Biochemist: The target is the sporulation initiation factor Spo0A C-terminal domain-containing protein from Eubacteriales.

Target sequence: MPLKDIILLIQSVSGHPCHKSYYHLALAVYYCCDFQIYHGFCLDRQIYPLISDETELPVKSISRSISRAVCDCWDYGNRKKLDQIASRHLTEKPTPKEFIVYLCSYLMGFSADLMI

Starting minibinder: SARARSRARRRRLAQEAFLLWKAALIQALRAGEMSAAQFERNWDGIERWFEEVLRQLEEEARRDRRQ

Co-folded model of the target and the binder:
Amino acid sequence: MPLKDIILLIQSVSGHPCHKSYYHLALAVYYCCDFQIYHGFCLDRQIYPLISDETELPVKSISRSISRAVCDCWDYGNRKKLDQIASRHLTEKPTPKEFIVYLCSYLMGFSADLMI
Amino acid sequence: SARARSRARRRRLAQEAFLLWKAALIQALRAGEMSAAQFERNWDGIERWFEEVLRQLEEEARRDRRQ
Repeated sequence: MPLKDIILLIQSVSGHPCHKSYYHLALAVYYCCDFQIYHGFCLDRQIYPLISDETELPVKSISRSISRAVCDCWDYGNRKKLDQIASRHLTEKPTPKEFIVYLCSYLMGFSADLMI
Repeated sequence: SARARSRARRRRLAQEAFLLWKAALIQALRAGEMSAAQFERNWDGIERWFEEVLRQLEEEARRDRRQ
């Protein structure tokens, strides 16, 4: 998946400027789409280590950073757009895994209902 | 060196994201999806983030030269 399409989508739901966290989220979506790992995958074993290697930051730091981006989108971002991306009305903040899967599924044209 | 090639790759990927993000901000402003104040805050934030990336890579390069 081209990085441009990922960044445009993330920008459409983002709230405050927390670009380090959004860069980490963009990389997570990139690797998740690239590997097509949707079912049974583990973020902290399969995706976050790749980002950790790319940025030279610990996996824990990557996890907290992405969690922060998800919180920013939920608290300050475009909730109508997020519902469109998830193909349903969200009543609670998604987990980081759910959020990444919603973004990947939207970009790939797949149903997120088959994820997780 | 392998470390220098790694730093060059990291710089290129971050720079691509930096330029793409600036383009996304302009598009959002043109579409009326972002206020001028939101645009300015995001633009400044992106520039500060990329400056931090470059500073980190230069510090790593200095440490490698001392070894």

Structural biologist: All structures and binding effects here are computed predictions, not experimental results.

Biochemist: What does L13F do to the binder?

Structural biologist: Leu13, in helix 1, rests against the target's Glu54. The mutant ranks far worse than the start, which remains the working design. It has no reliable pose; perhaps a rigid ring fits poorly beside that glutamate.

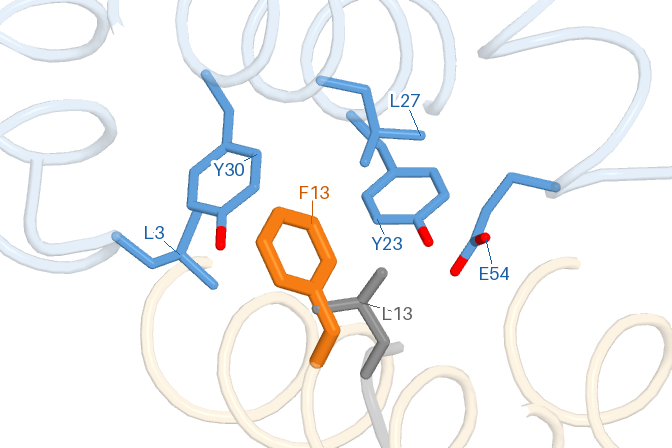
L13F is shown with the old side chain gray, the new one orange, and target residues including Tyr23, Leu27 and Glu54 blue. Only one of the repeated predictions is pictured each time, with dashes for its possible hydrogen bonds; the description keeps to bonds found in a majority of the models.

Biochemist: And N42L, in helix 2?

Structural biologist: Asn42 touches target Pro17 and makes a backbone hydrogen bond to target His19. The edit brings a large predicted loss. The binder's placement becomes uncertain, suggesting that this spot suits a polar side chain.

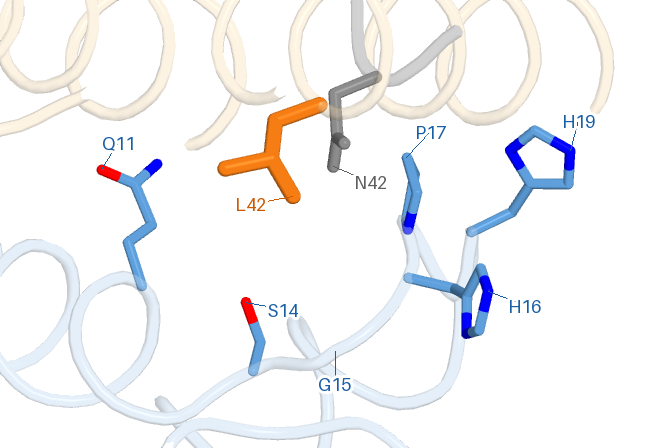
N42L is shown with target Gln11, Pro17 and His19.

Biochemist: What about its neighbor, with R41F?

Structural biologist: Arg41 only grazes target Pro17. This mutant ranks about the same and is not kept. Phe41 lies against target Cys18, binder Ala24 trades packing on target Gln11 for a backbone hydrogen bond, and binder Trp49 loses contact with target His19. These shifts may cancel out.

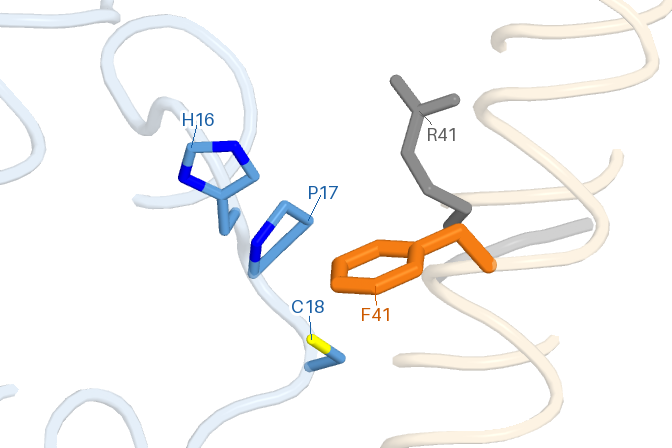
R41F appears beside target His16, Pro17 and Cys18.

Biochemist: How does N42V fare?

Structural biologist: It replaces the asparagine that meets target Pro17 and His19, and scores far below the working design. No dependable pose emerges. Valine and leucine differ in shape but are both nonpolar, so asparagine's polarity or backbone preferences may matter.

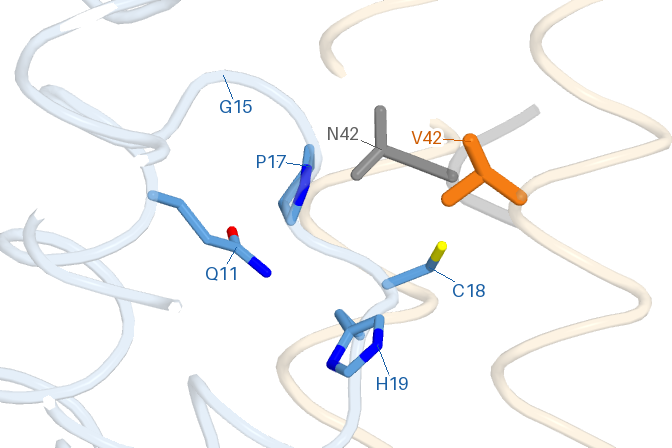
N42V is drawn with target Pro17, Cys18 and His19.

Biochemist: What happens with A24L?

Structural biologist: Ala24, in helix 1, sits against target Gln11. The mutant is predicted to bind far more weakly. Its position on the target is unresolved, possibly because leucine needs more room than alanine's methyl group.

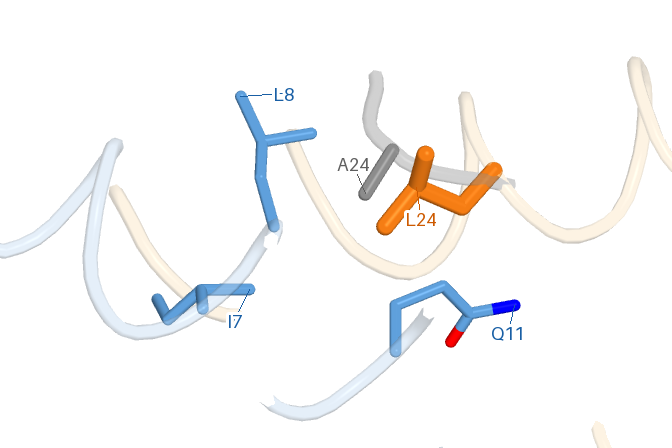
A24L is shown near target Ile7, Leu8 and Gln11.

Biochemist: And E52W?

Structural biologist: Glu52, in helix 2, just brushes target Lys20. The mutant ranks far worse and cannot be placed reliably. So slight a contact explains little, though losing a negative charge near lysine, or adding a bulky ring, could contribute.

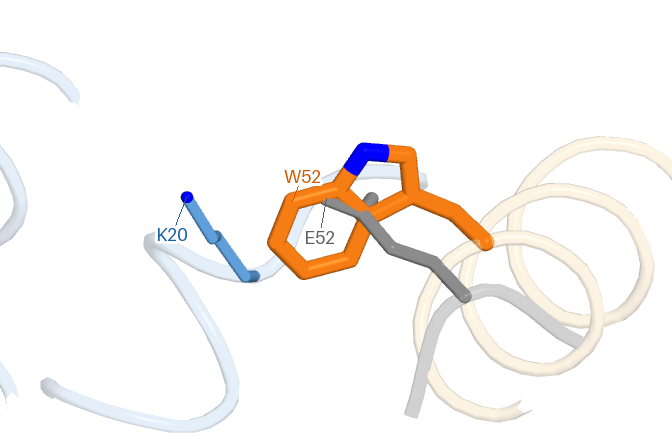
E52W appears with target Lys20.

Biochemist: What does L13I give?

Structural biologist: It swaps the leucine against target Glu54 for its isomer. The predicted loss is large, with no trustworthy pose. Isoleucine branches closer to the backbone, which may hinder packing, and it offers glutamate no charged partner.

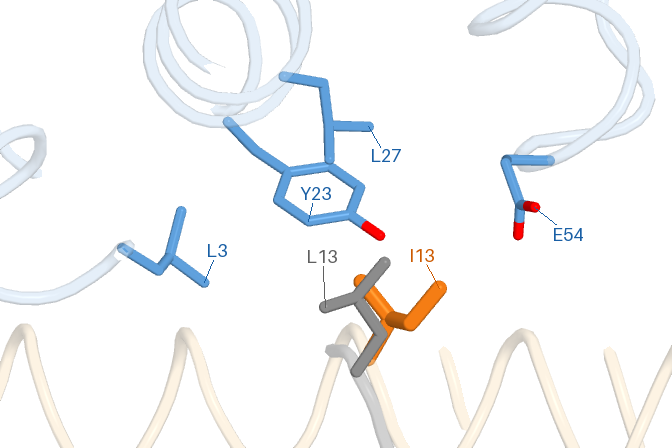
L13I is drawn among target Leu3, Tyr23, Leu27 and Glu54.

Biochemist: How about R10A?

Structural biologist: Arg10, in helix 1, lies against target Glu54 and Glu56 and hydrogen bonds to the Glu54 backbone. Alanine scores far below it, leaving the binding arrangement unclear. A methyl group probably cannot replace arginine's reach, hydrogen bonding and positive charge at this acidic patch.

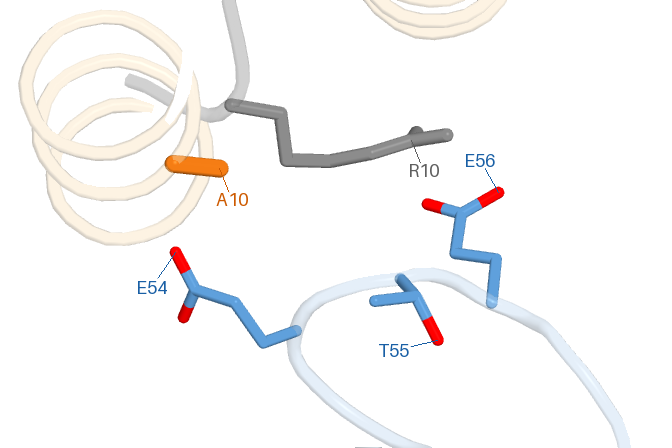
R10A is shown with target Glu54, Thr55 and Glu56.

Biochemist: And E16I?

Structural biologist: Glu16, also in helix 1, contacts target Leu3. The mutant is predicted to bind much more weakly and lacks a convincing pose. Isoleucine might seem a natural partner for leucine, so that contact alone does not explain the result.

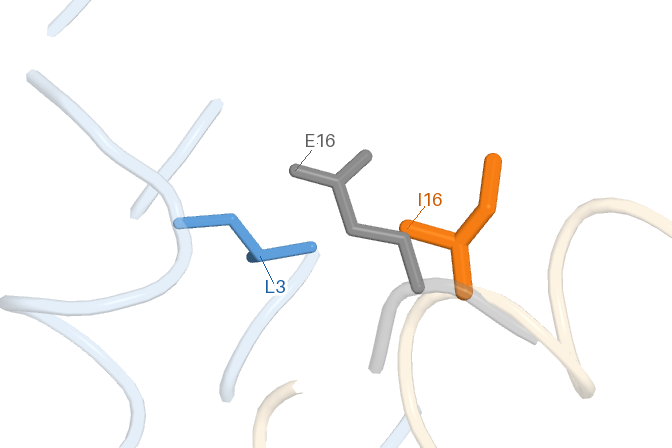
E16I appears beside target Leu3.

Biochemist: What comes of L13P?

Structural biologist: Proline replaces the leucine touching target Glu54, and the mutant ranks far worse. Its placement is doubtful. Proline lacks the backbone hydrogen that a helix uses for bonding, so it probably distorts helix 1.

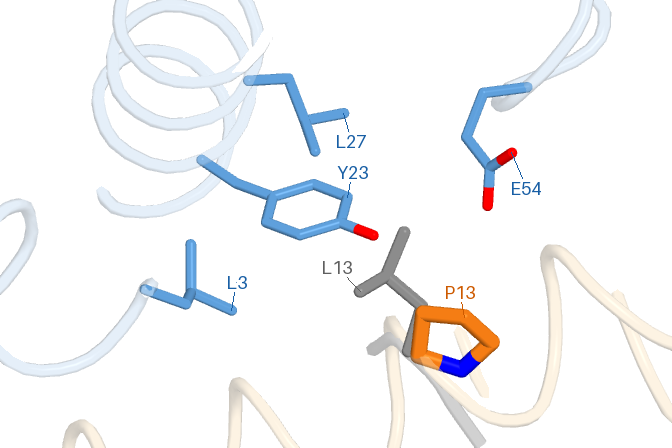
L13P is laid onto the working design's pose, with target Tyr23, Leu27 and Glu54.

Biochemist: What about Q56V?

Structural biologist: The binder's Gln56, in helix 2, makes only glancing contact with target Thr55. The edit gives a large predicted loss and no settled pose. The contacts do not account for this, though valine's low preference for helices might.

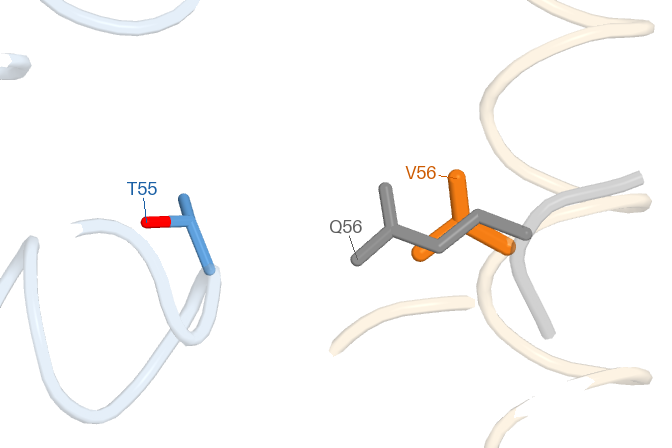
Q56V is drawn with target Thr55.

Biochemist: How does L13K compare?

Structural biologist: Here lysine replaces the leucine against target Glu54. The mutant ranks better and becomes the working design. Lys13 keeps that packing and adds a salt bridge to Glu54, while binder Arg9 loses its own bridge to the same residue. Lysine likely suits the site because its flexible carbon chain ends in a positive charge, which phenylalanine, isoleucine and proline all lack.

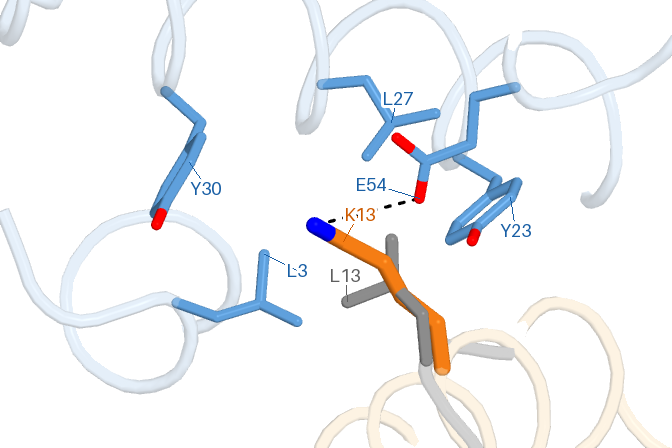
L13K is shown among target Tyr23, Leu27, Tyr30 and Glu54.

Biochemist: With Lys13 in place, what does E16D do?

Structural biologist: It shortens the side chain touching target Leu3 by one carbon. The mutant scores far below the working design, without a reliable pose. Aspartate keeps the charge, so charge alone seems insufficient. Glutamate's length or stronger helix preference could explain its advantage over both aspartate and isoleucine.

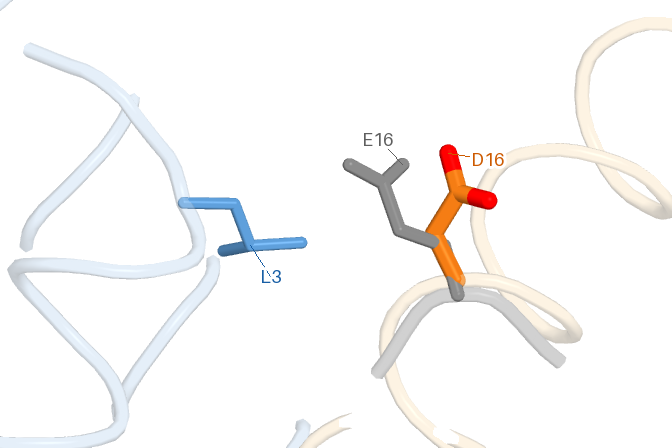
E16D appears with target Leu3.

Biochemist: And W21M?

Structural biologist: In the working design, Trp21 of helix 1 nestles against target Ile7, Ile10 and Tyr22. Methionine brings a large predicted loss. The complex becomes poorly defined, probably because a slender chain cannot cover this hydrophobic surface as the broad indole ring does.

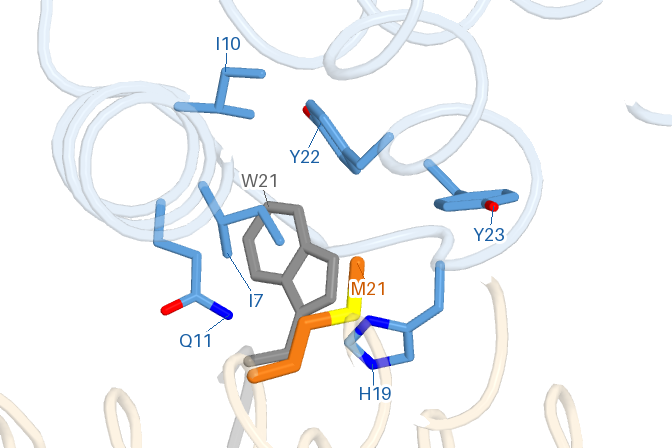
W21M is drawn with target Ile7, Ile10, Tyr22 and Tyr23.

Biochemist: What about L20F next door?

Structural biologist: Leu20 fits against target Leu3, Lys4 and Ile7. The mutant is predicted to bind far more weakly, and no clear binding mode remains. Both side chains are hydrophobic, so the ring's size or shape is the likely problem.

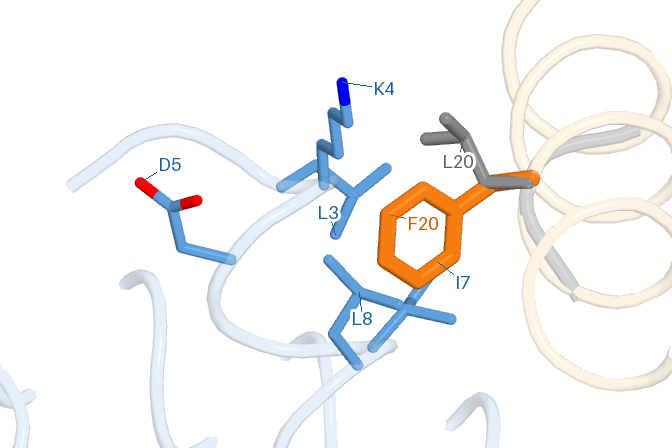
L20F is laid onto the working design's pose, with target Leu3, Lys4 and Ile7.

Biochemist: How does I46T turn out?

Structural biologist: Ile46, in helix 2, lightly touches target His19 in the working design. The mutant ranks far worse. Thr46 makes no consistent contact with the target. Little direct contact is lost, so the smaller, polar side chain may instead unsettle the binder's own packing.

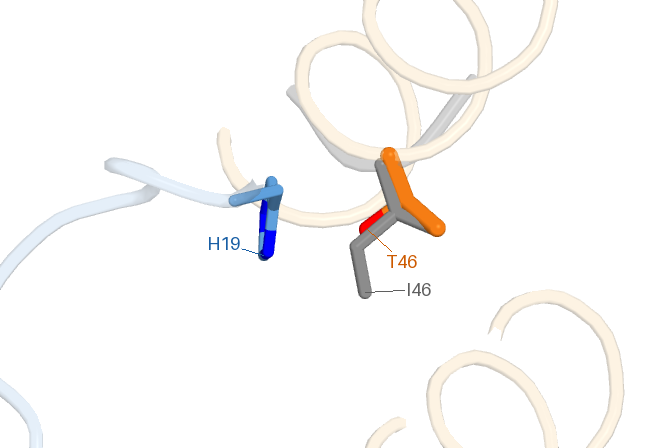
I46T appears beside target His19.

Biochemist: And A17F?

Structural biologist: Ala17, in helix 1, touches target Tyr23. The edit gives a large predicted gain and is carried forward. Phe17 reaches target Ile7, Tyr22 and Ala26 as well as Tyr23, probably filling hydrophobic space that alanine leaves empty.

Elsewhere on the binder, Ser6 gains a hydrogen bond and Arg10 a salt bridge, both to target Glu56. Arg9 recovers its bridge to target Glu54 as Lys13 loses its own, and Ala24 no longer rests on target Gln11. These rearrangements may also contribute.

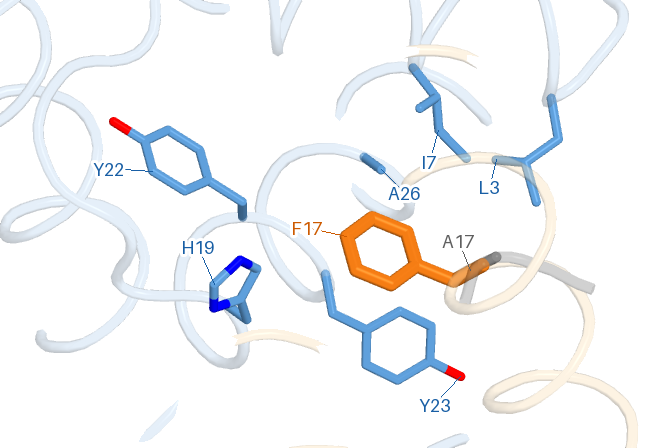
A17F is shown among target Ile7, Tyr22, Tyr23 and Ala26.

Biochemist: Which design ranks best overall?

Structural biologist: The one carrying L13K and A17F. It scores far above the start, and its interface is predicted with confidence.

Final sequence: SARARSRARRRRKAQEFFLLWKAALIQALRAGEMSAAQFERNWDGIERWFEEVLRQLEEEARRDRRQ

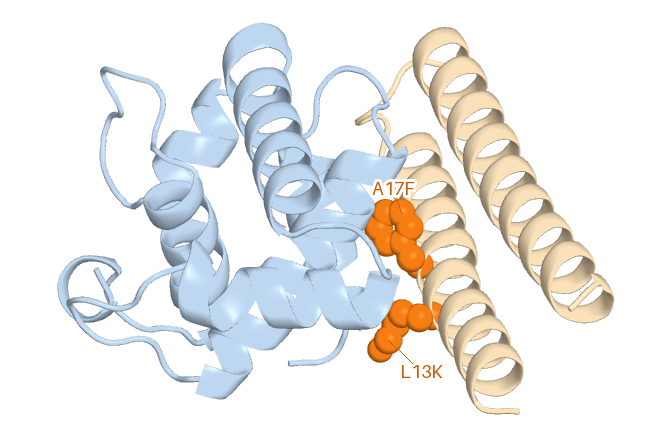
The final complex has the target in pale blue and the binder in pale orange, with the L13K and A17F side chains as orange spheres.

Biochemist: So what does this target want from a binder?

Structural biologist: The predictions favor a hydrophobic center on helix 1: phenylalanine at 17, leucine at 20 and tryptophan at 21. All meet target Ile7, with the rings also reaching Tyr22 and the leucine reaching Leu3. Binder Glu16 borders this patch and is preferred to aspartate or isoleucine.

They also favor long, positive side chains toward the target's Glu54 and Glu56, supplied by Arg9 and Arg10 and supported by a hydrogen bond from Ser6. Lysine is the best residue tried at binder position 13, although in the final design it lies against target Tyr23 and Leu27, so its value may go beyond a salt bridge. On helix 2, polar Asn42 and hydrophobic Ile46 and Trp49 gather around target His19.

On the binder, the predictions argue against extra bulk at 20 or 24, smaller residues at 10, 21 or 46, leucine or valine at 42, and phenylalanine, isoleucine or proline at 13. Light contact does not make a position free to change: R41F is tolerated, but E52W and Q56V both bring large predicted losses.